Substitutions in a minibinder against an SDR family oxidoreductase

A tryptophan on a loop was the most distinctive residue of this site, which lay on an SDR family NAD(P)-dependent oxidoreductase from Pseudomonadota. All structures here were computed, and each outcome came from comparing predicted interfaces, with nothing measured experimentally.

Target sequence: MLIPDDFHALIIGSTGSLGCAFADQLRLDRRCKSLTELSRSSHPGFDLRDPEAFDAVVQTLAAPAALSLIIDASGTLVIDGHRPEKALRELEARRLQQAMDINAIGPMLLIKALFPLLLQRGKVLYVKLSARVGSIQDNQTGGWYGYRASKAALNMMLQCLALEWQRTNPQAQVLALQPGTVRSRLSRDFVQPSMHALSPEESVRRCLAAIDQRTPKPGAQFIDYQGMAIPW

Starting binder: GKILSPDGLDFILELAQEEADYQGAPADSDDNPFAQLLRFAWRIDDENPNAEEDPDLSDEDAAELRDLLRKAAQ

Here is the predicted structure of the unmutated complex.
């Protein structure tokens, strides 16, 4: 079981649909000792595109003890009013860079800034929401150049983090988690529950159960909401 | 009236991409409903380039979307 007993949690991106659902369910978890939230609304100086501000933002966090469960539910599909690229001719350097900044570089620099607040010995779990479309091996449809690349880059850096962290804390675990395709409130007229689509609450319930089914492993783990390994 | 929002199109694109990848179906598959849904959603996105505005679906497009989602739900 990867989730620590008596955990002190941090939820990043806690005002988004999934982040809010994670916070709500974890507050009710019998293992939960405290839960701290980090979002643009709770911390107005917080912006994944502005890593120079992360140390100051982290100093304002009011965590009562060392953090042992960190869930980063941040990420974005849309950049400057545009969905990800469908073809090579649509690539633009600025949008590619922004996808990398928000989905990969920002989260990694944030966990760097948070690292002194994390439990240094014992069971600690860092979960970053990733996406199946970040798997190179699974990629059959192509397109979405910036988004897919940003999630693949995230996955590689999470692997590096896990290997380094486990040298000083063998009980540290790092998880790249695909939460499934989560229904928005705006699509429910078209989508039935049986369509491989999940409410935020159902996705989180399945994600937490999946995490509890995993055993500790060397390096990072890339899994889906059902607990199945996704190829890199 | 519009029946699809910007967030609804994002959802459909993500659903179709992830399910087609998971099922091993290339985007040009004629037999896979998620590949068909992906191509439909790509066309709607091309016709509505501002991702922050509601897509403008014709009656024909709305009917096609309903049919594709019904097939995908099987």
């Amino acid at each position: 079981m990867l989730i620590p007993d008596d955990f002190h949690a941090l939820i990043i991106g806690s005002t988004g649909s999934l982040g809010c659902a994670f916070a709500d369910q974890l507050r009710l978890d019998r293992r939960c000792k405290s839960l701290t939230e980090l979002s643009r609304s709770s911390h107005p100086g917080f912006d994944l595109r502005d890593p120079e501000a992360f140390d100051a933002v982290v100093q304002t966090l009011a965590a009562p003890a060392a953090l042992s469960l960190i869930i980063d539910a941040s990420g974005t599909l849309v950049i400057d009013g545009h969905r990800p690229e469908k073809a090579l001719r649509e690539l633009e350097a600025r949008r590619l860079q922004q996808a990398m900044d928000i989905n990969a570089i920002g989260p990694m620099l944030l966990i760097k800034a948070l690292f002194p607040l994390l439990l240094q010995r014992g069971k600690v779990l860092y979960v970053k929401l990733s996406a199946r479309v970040g798997s190179i091996q699974d990629n059959q449809t192509g397109g979405w150049y910036g988004y897919r690349a940003s999630k693949a880059a995230l996955n590689m850096m999470l692997q590096c983090l896990a290997l380094e962290w486990q040298r000083t804390n063998p009980q540290a675990q790092v998880l790249a988690l695909q939460p499934g395709t989560v229904r928005s409130r705006l699509s429910r007229d078209f989508v039935q529950p049986s369509m491989h689509a999940l409410s935020p609450e159902e996705s989180v319930r399945r994600c937490l159960a999946a995490i509890d089914q995993r055993t500790p492993k060397p390096g990072a783990q890339f899994i889906d909401y059902q607990g199945m390994a996704i190829p890199w | 009236g519009k029946i699809l929002s910007p967030d609804g199109l994002d959802f459909i694109l993500e659903l179709a991409q992830e399910e087609a990848d998971y099922q091993g179906a290339p985007a040009d598959s004629d037999d896979n409903p998620f590949a068909q849904l992906l191509r439909f959603a790509w066309r709607i996105d091309d016709e509505n380039p501002n991702a922050e505005e509601d897509p403008d679906l014709s009656d024909e497009d709305a009917a096609e979307l309903r049919d594709l989602l019904r097939k995908a739900a099987q």

The 74-residue binder laid its first helix across that tryptophan, Trp144, and the target loop around Thr181. Its second helix reached target Arg83 and Lys86, and its third met Phe190 and Met195. Below, all residues numbered above 74 belong to the target and the rest to the binder. Each variant was made from the template, meaning the best design at that point.

1. Glu14Met, in the first helix, ranked far better than the start. The glutamate had rested against target Trp144 alone, whereas methionine also reached Val133, Tyr147 and Thr181. A flexible, nonpolar side chain probably suited this largely hydrophobic patch better than a carboxylate, which is costly to remove from water. This variant became the template.

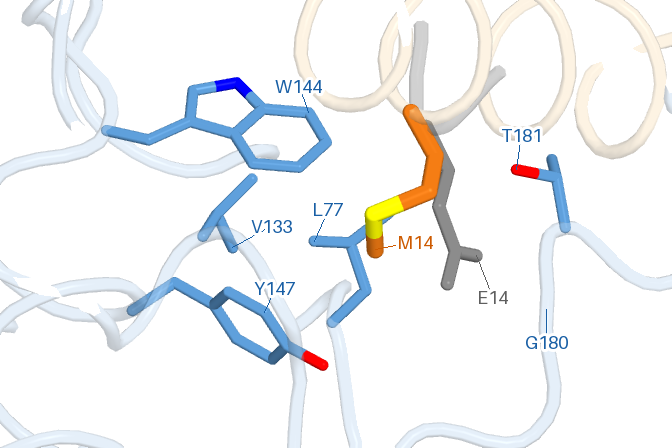
Glu14Met is shown with the old side chain in gray, the new one in orange, and target residues including Val133, Trp144 and Tyr147 in blue. Only one of the repeated predictions is pictured each time, with dashes for its possible hydrogen bonds; the discussion ignores those that don't recur across predictions.

2. Glu18Asn in the first helix and Ala51Gly in a loop together ranked worse. Glu18 had lain against target Arg132 and hydrogen-bonded to Gln178 and Thr181; the shorter asparagine kept only the Thr181 bond. Glycine gave up the alanine's backbone hydrogen bond with Gly81 and nearly all its packing on that target loop. Either loss could have been responsible, and neither substitution was kept.

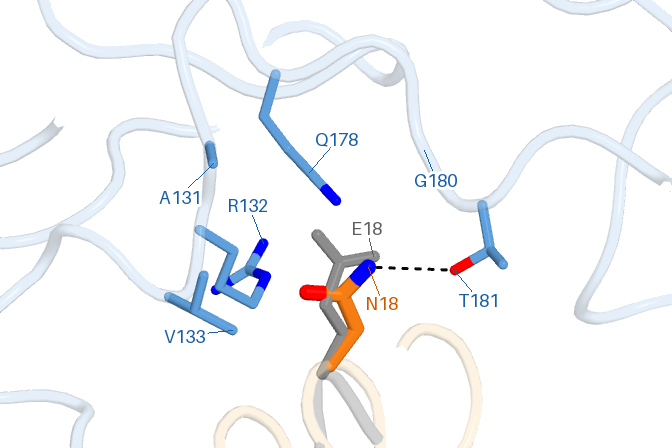
Glu18Asn is shown beside target Arg132, Gln178 and Thr181.

3. With Gln17His and Tyr22Gly, both in the first helix, the modelled interface improved. Histidine preserved the glutamine's contact with target Trp144 and its hydrogen bond to Arg148, and added a bond to Thr141. Glycine largely surrendered the tyrosine's contact with Arg132. A ring able to both pack and hydrogen-bond may have helped, although removing the tyrosine could also have mattered. Both substitutions entered the template.

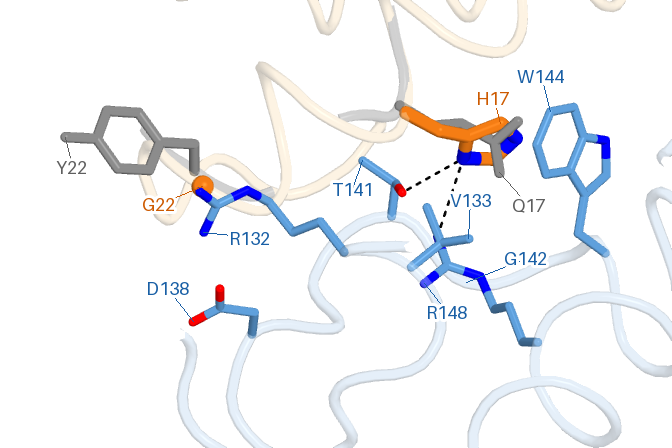
Gln17His and Tyr22Gly appear with target Arg132, Thr141, Trp144 and Arg148.

4. Phe11His and His17Asn, in the same helix, had a strongly negative predicted effect. Phe11 had nestled among target Thr181, Val182, Arg183, Phe190 and Ala197. Histidine there touched Thr181 and Leu186 and hydrogen-bonded to the Val182 backbone. Because Asn17 retained the contacts of His17, reduced hydrophobic packing at position 11 seemed the likelier cause, though it was not tested alone. The template stayed as it was.

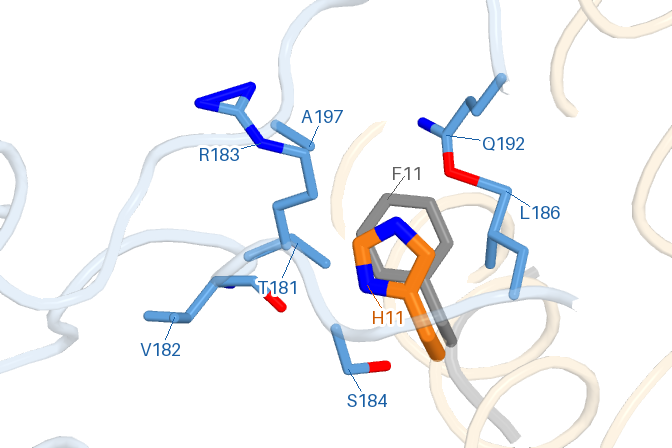
Phe11His is drawn among target Thr181, Val182, Arg183 and Leu186.

5. Phe34Gln, in the second helix, ranked far worse and was dropped. The phenylalanine had leaned on target His196, and the variant could not be placed reliably on the target. The ring may also have supported the binder's own fold, but that modest contact did not by itself explain so large a change.

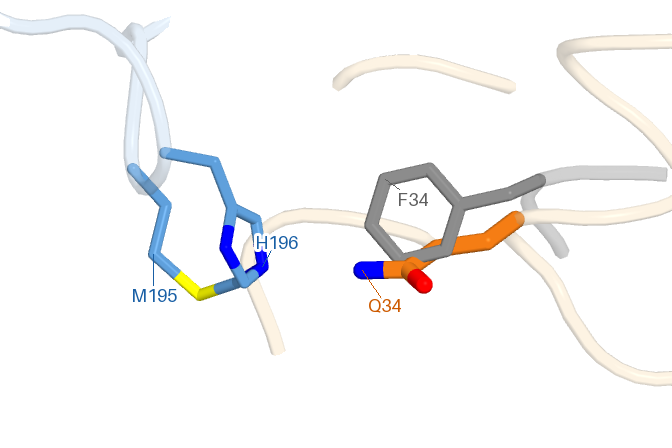
Phe34Gln is overlaid on the template's pose near target Met195 and His196.

6. After Phe11Leu and Met14Ile, the modelled interface deteriorated sharply. Leucine lost target Val182 and Phe190 while picking up Val191. Isoleucine kept Leu77 and Trp144 but no longer reached Tyr147 or Thr181, and binder Glu18 lost its bond to Thr181. Both replacements were hydrophobic, so shape and reach apparently mattered at one or both positions. Neither was carried forward.

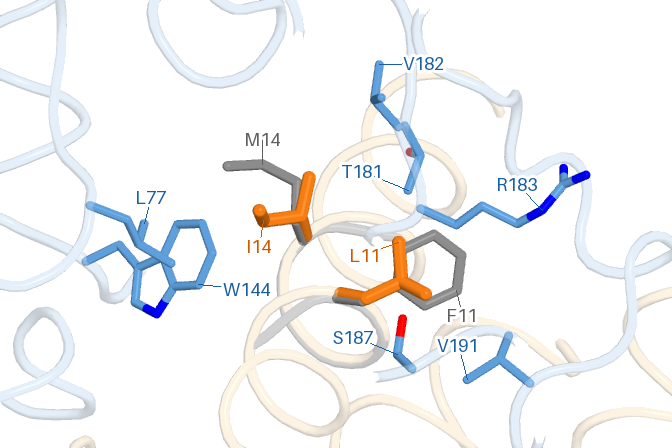
Phe11Leu and Met14Ile are shown with target Leu77, Trp144, Thr181 and Val191.

7. Asp21Ala in the first helix, paired with Leu69Gln in the third, ranked far worse. Asp21 had formed a salt bridge with target Arg148 and hydrogen bonds to Thr141 and the backbone of Gln140 and Thr141, while Leu69 had only grazed Val191 and Gln192. No dependable pose emerged. Alanine's inability to sustain that polar network was the more plausible explanation, though Gln69 could have contributed. The pair was discarded.

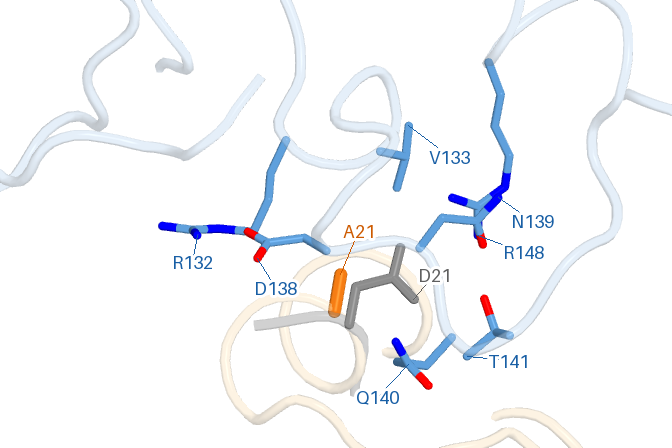
Asp21Ala appears beside target Asp138, Asn139, Gln140, Thr141 and Arg148.

8. The predicted effect of Glu18Tyr with the second-helix substitution Trp42Gln was strongly negative. In the template, Glu18 had hydrogen-bonded to target Gln178, Thr181 and the Arg132 backbone, and Trp42 had lain against Lys86. The variant's placement was too uncertain to assign new contacts. A bulky ring in a polar niche, or the loss of an aromatic face beside the lysine, might have been the cause. The template was retained.

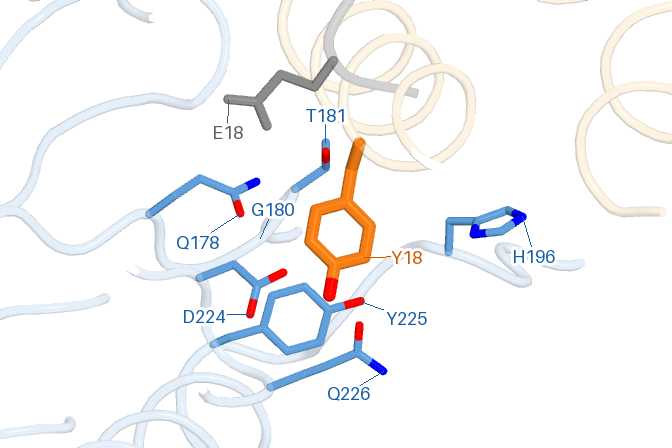
Glu18Tyr is superimposed on the template's pose with target Gln178, Thr181, His196 and Tyr225.

9. Asp7Ile, near the start of the first helix, ranked worse and was not kept. Isoleucine exchanged the aspartate's contact with target Ser187 for Leu186 and Phe190, seemingly a good hydrophobic match. However, binder Pro6 lost its backbone hydrogen bond to Arg83, suggesting that the new packing came at the price of shifting this end of the helix.

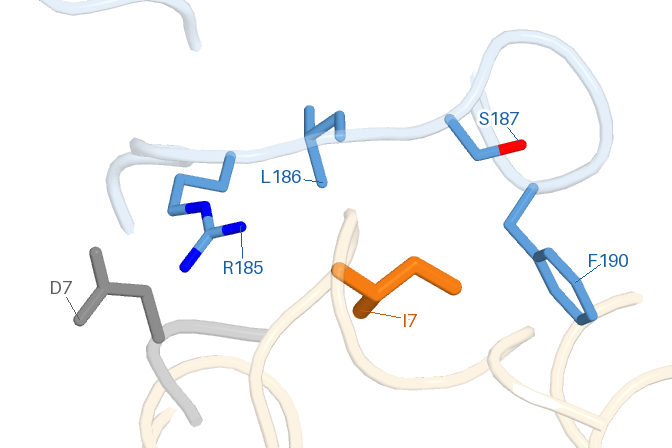
Asp7Ile is shown near target Leu186, Ser187 and Phe190, with the old binder laid onto the new pose.

10. When Glu18Val was combined with Ala51Met, the modelled interface deteriorated. Valine still touched target Arg132 but could not make the glutamate's hydrogen bonds. Methionine, despite its length, merely brushed Arg83, and the backbone bond to Gly81 disappeared along with binder Glu52's contact there. As in variant 2, the two losses could not be separated, and the template stood.

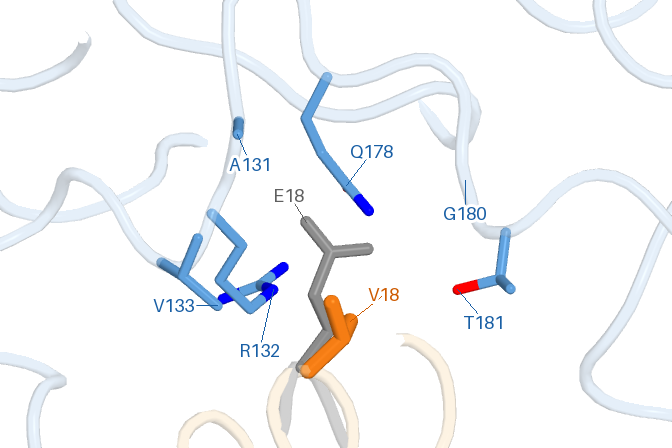
Glu18Val is drawn with target Arg132, Gln178 and Thr181.

11. Gly22Ala and Trp42Phe ranked far worse. Alanine made closer contact with target Arg132 than glycine had, and phenylalanine sat against Lys86 as tryptophan had. The contacts therefore did not explain the result. Both substitutions were left behind.

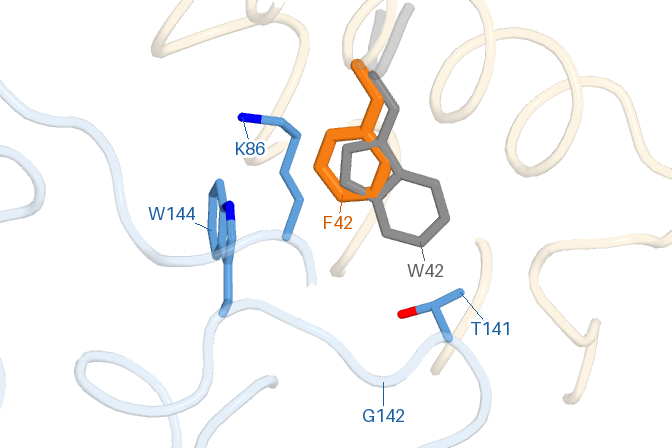
Trp42Phe appears with target Lys86, Thr141, Gly142 and Trp144.

12. For Leu15Gln in the first helix plus Ala51Asn, the predicted effect was strongly negative. Glutamine kept the leucine's contact with target Thr181 and added a hydrogen bond to the His196 backbone. Asparagine lost the Gly81 bond and scarcely reached Arg83. The new bond presumably failed to offset the loosened loop, the cost of partly burying an amide, or both. The template was unchanged.

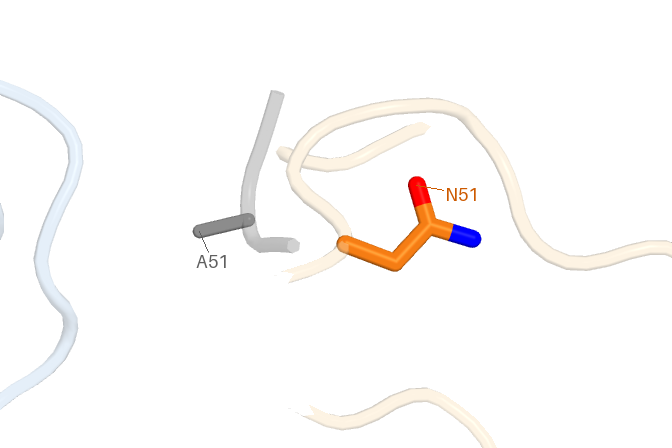
Ala51Asn is shown with the old binder laid onto the new pose and no target residue near enough to draw.

13. Asp7Glu together with Met14Glu ranked far worse and was rejected. Asp7 had touched target Ser187, and Met14 had fitted among Leu77, Trp144, Tyr147 and Thr181; the variant gave no trustworthy pose. In light of variant 1, returning a charge to that hydrophobic patch was the likely cause.

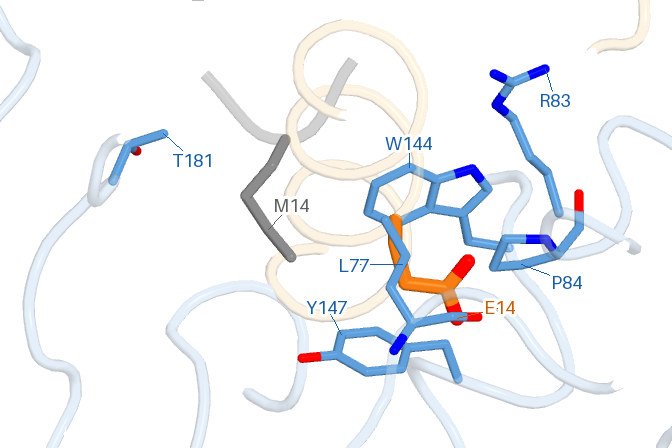
Met14Glu is overlaid on the template's pose among target Leu77, Trp144, Tyr147 and Thr181.

14. Pro6Ala together with Asp7Glu had a positive predicted effect. Alanine kept the proline's backbone bond to target Arg83, while Glu7 left Ser187 and only skimmed Ser184. The gains lay elsewhere: binder Ile3 met Phe190, Phe11 met Val191, and Ala51 met His82. A subtle reseating of the binder may have been responsible, and the tolerance of Glu7 here further implicated Met14Glu in variant 13. Both substitutions joined the template.

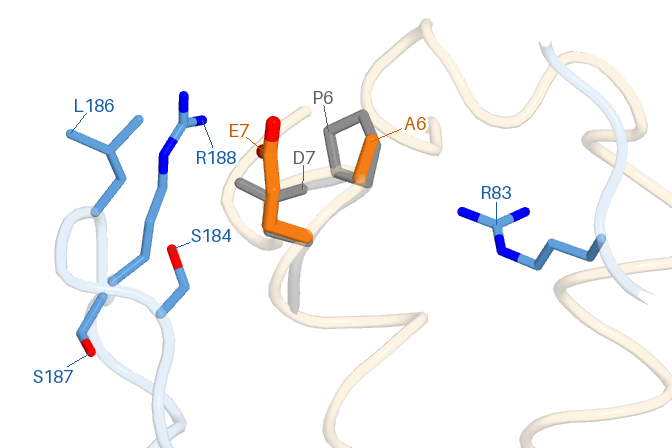
Pro6Ala and Asp7Glu are shown beside target Arg83, Ser184 and Ser187.

15. Asp45Glu in the second helix and Asp56Glu in a loop left the ranking essentially unchanged. Asp45 had formed salt bridges with target Arg83 and Lys86, whereas glutamate simply rested against Arg83. Position 56 had no consistent target contact in either form. Those salt bridges may thus have contributed little on balance, and the template was kept.

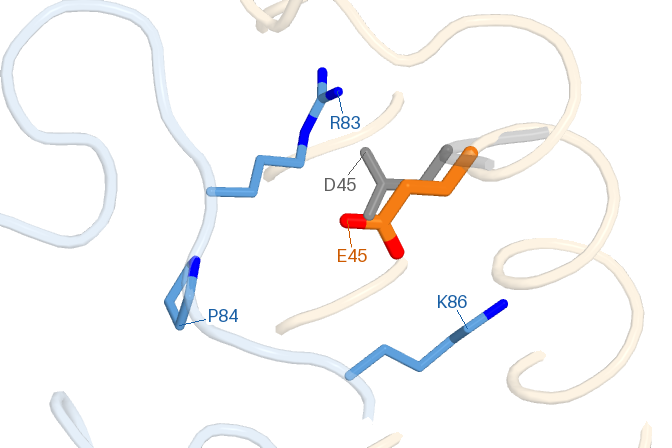
Asp45Glu is drawn with target Arg83, Pro84 and Lys86.

The best design overall was variant 14, carrying Pro6Ala, Asp7Glu, Glu14Met, Gln17His and Tyr22Gly. It ranked far better than the start, and its interface was predicted with confidence.

Final binder: GKILSAEGLDFILMLAHEEADGQGAPADSDDNPFAQLLRFAWRIDDENPNAEEDPDLSDEDAAELRDLLRKAAQ

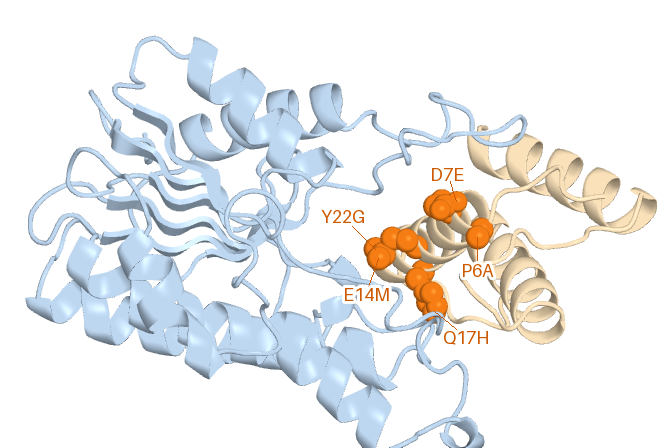
The whole final complex is shown with the target in pale blue, the binder in pale orange, and side chains differing from the start as orange spheres.

Against this target, the predictions favored a first helix with a hydrophobic stretch followed by a polar one. The clearest preference was for methionine at binder position 14, a long, uncharged side chain reaching target Trp144 and Tyr147. Paired substitutions suggested, less directly, keeping Phe11 and Leu15 against the Thr181 loop. They also supported His17 alongside Gly22, Glu18 for its hydrogen bonds to Gln178 and Thr181, and Asp21 for Thr141 and Arg148.

Outside that helix, the predictions favored retaining Phe34 and, more tentatively, Trp42 beside target Lys86 and Ala51, whose every replacement lost the Gly81 backbone bond. The changes they disfavored were a charge at position 14, glutamine at 34, isoleucine at 7, and combinations that reduced packing at 11 and 14 or removed the carboxylate at 18 or 21.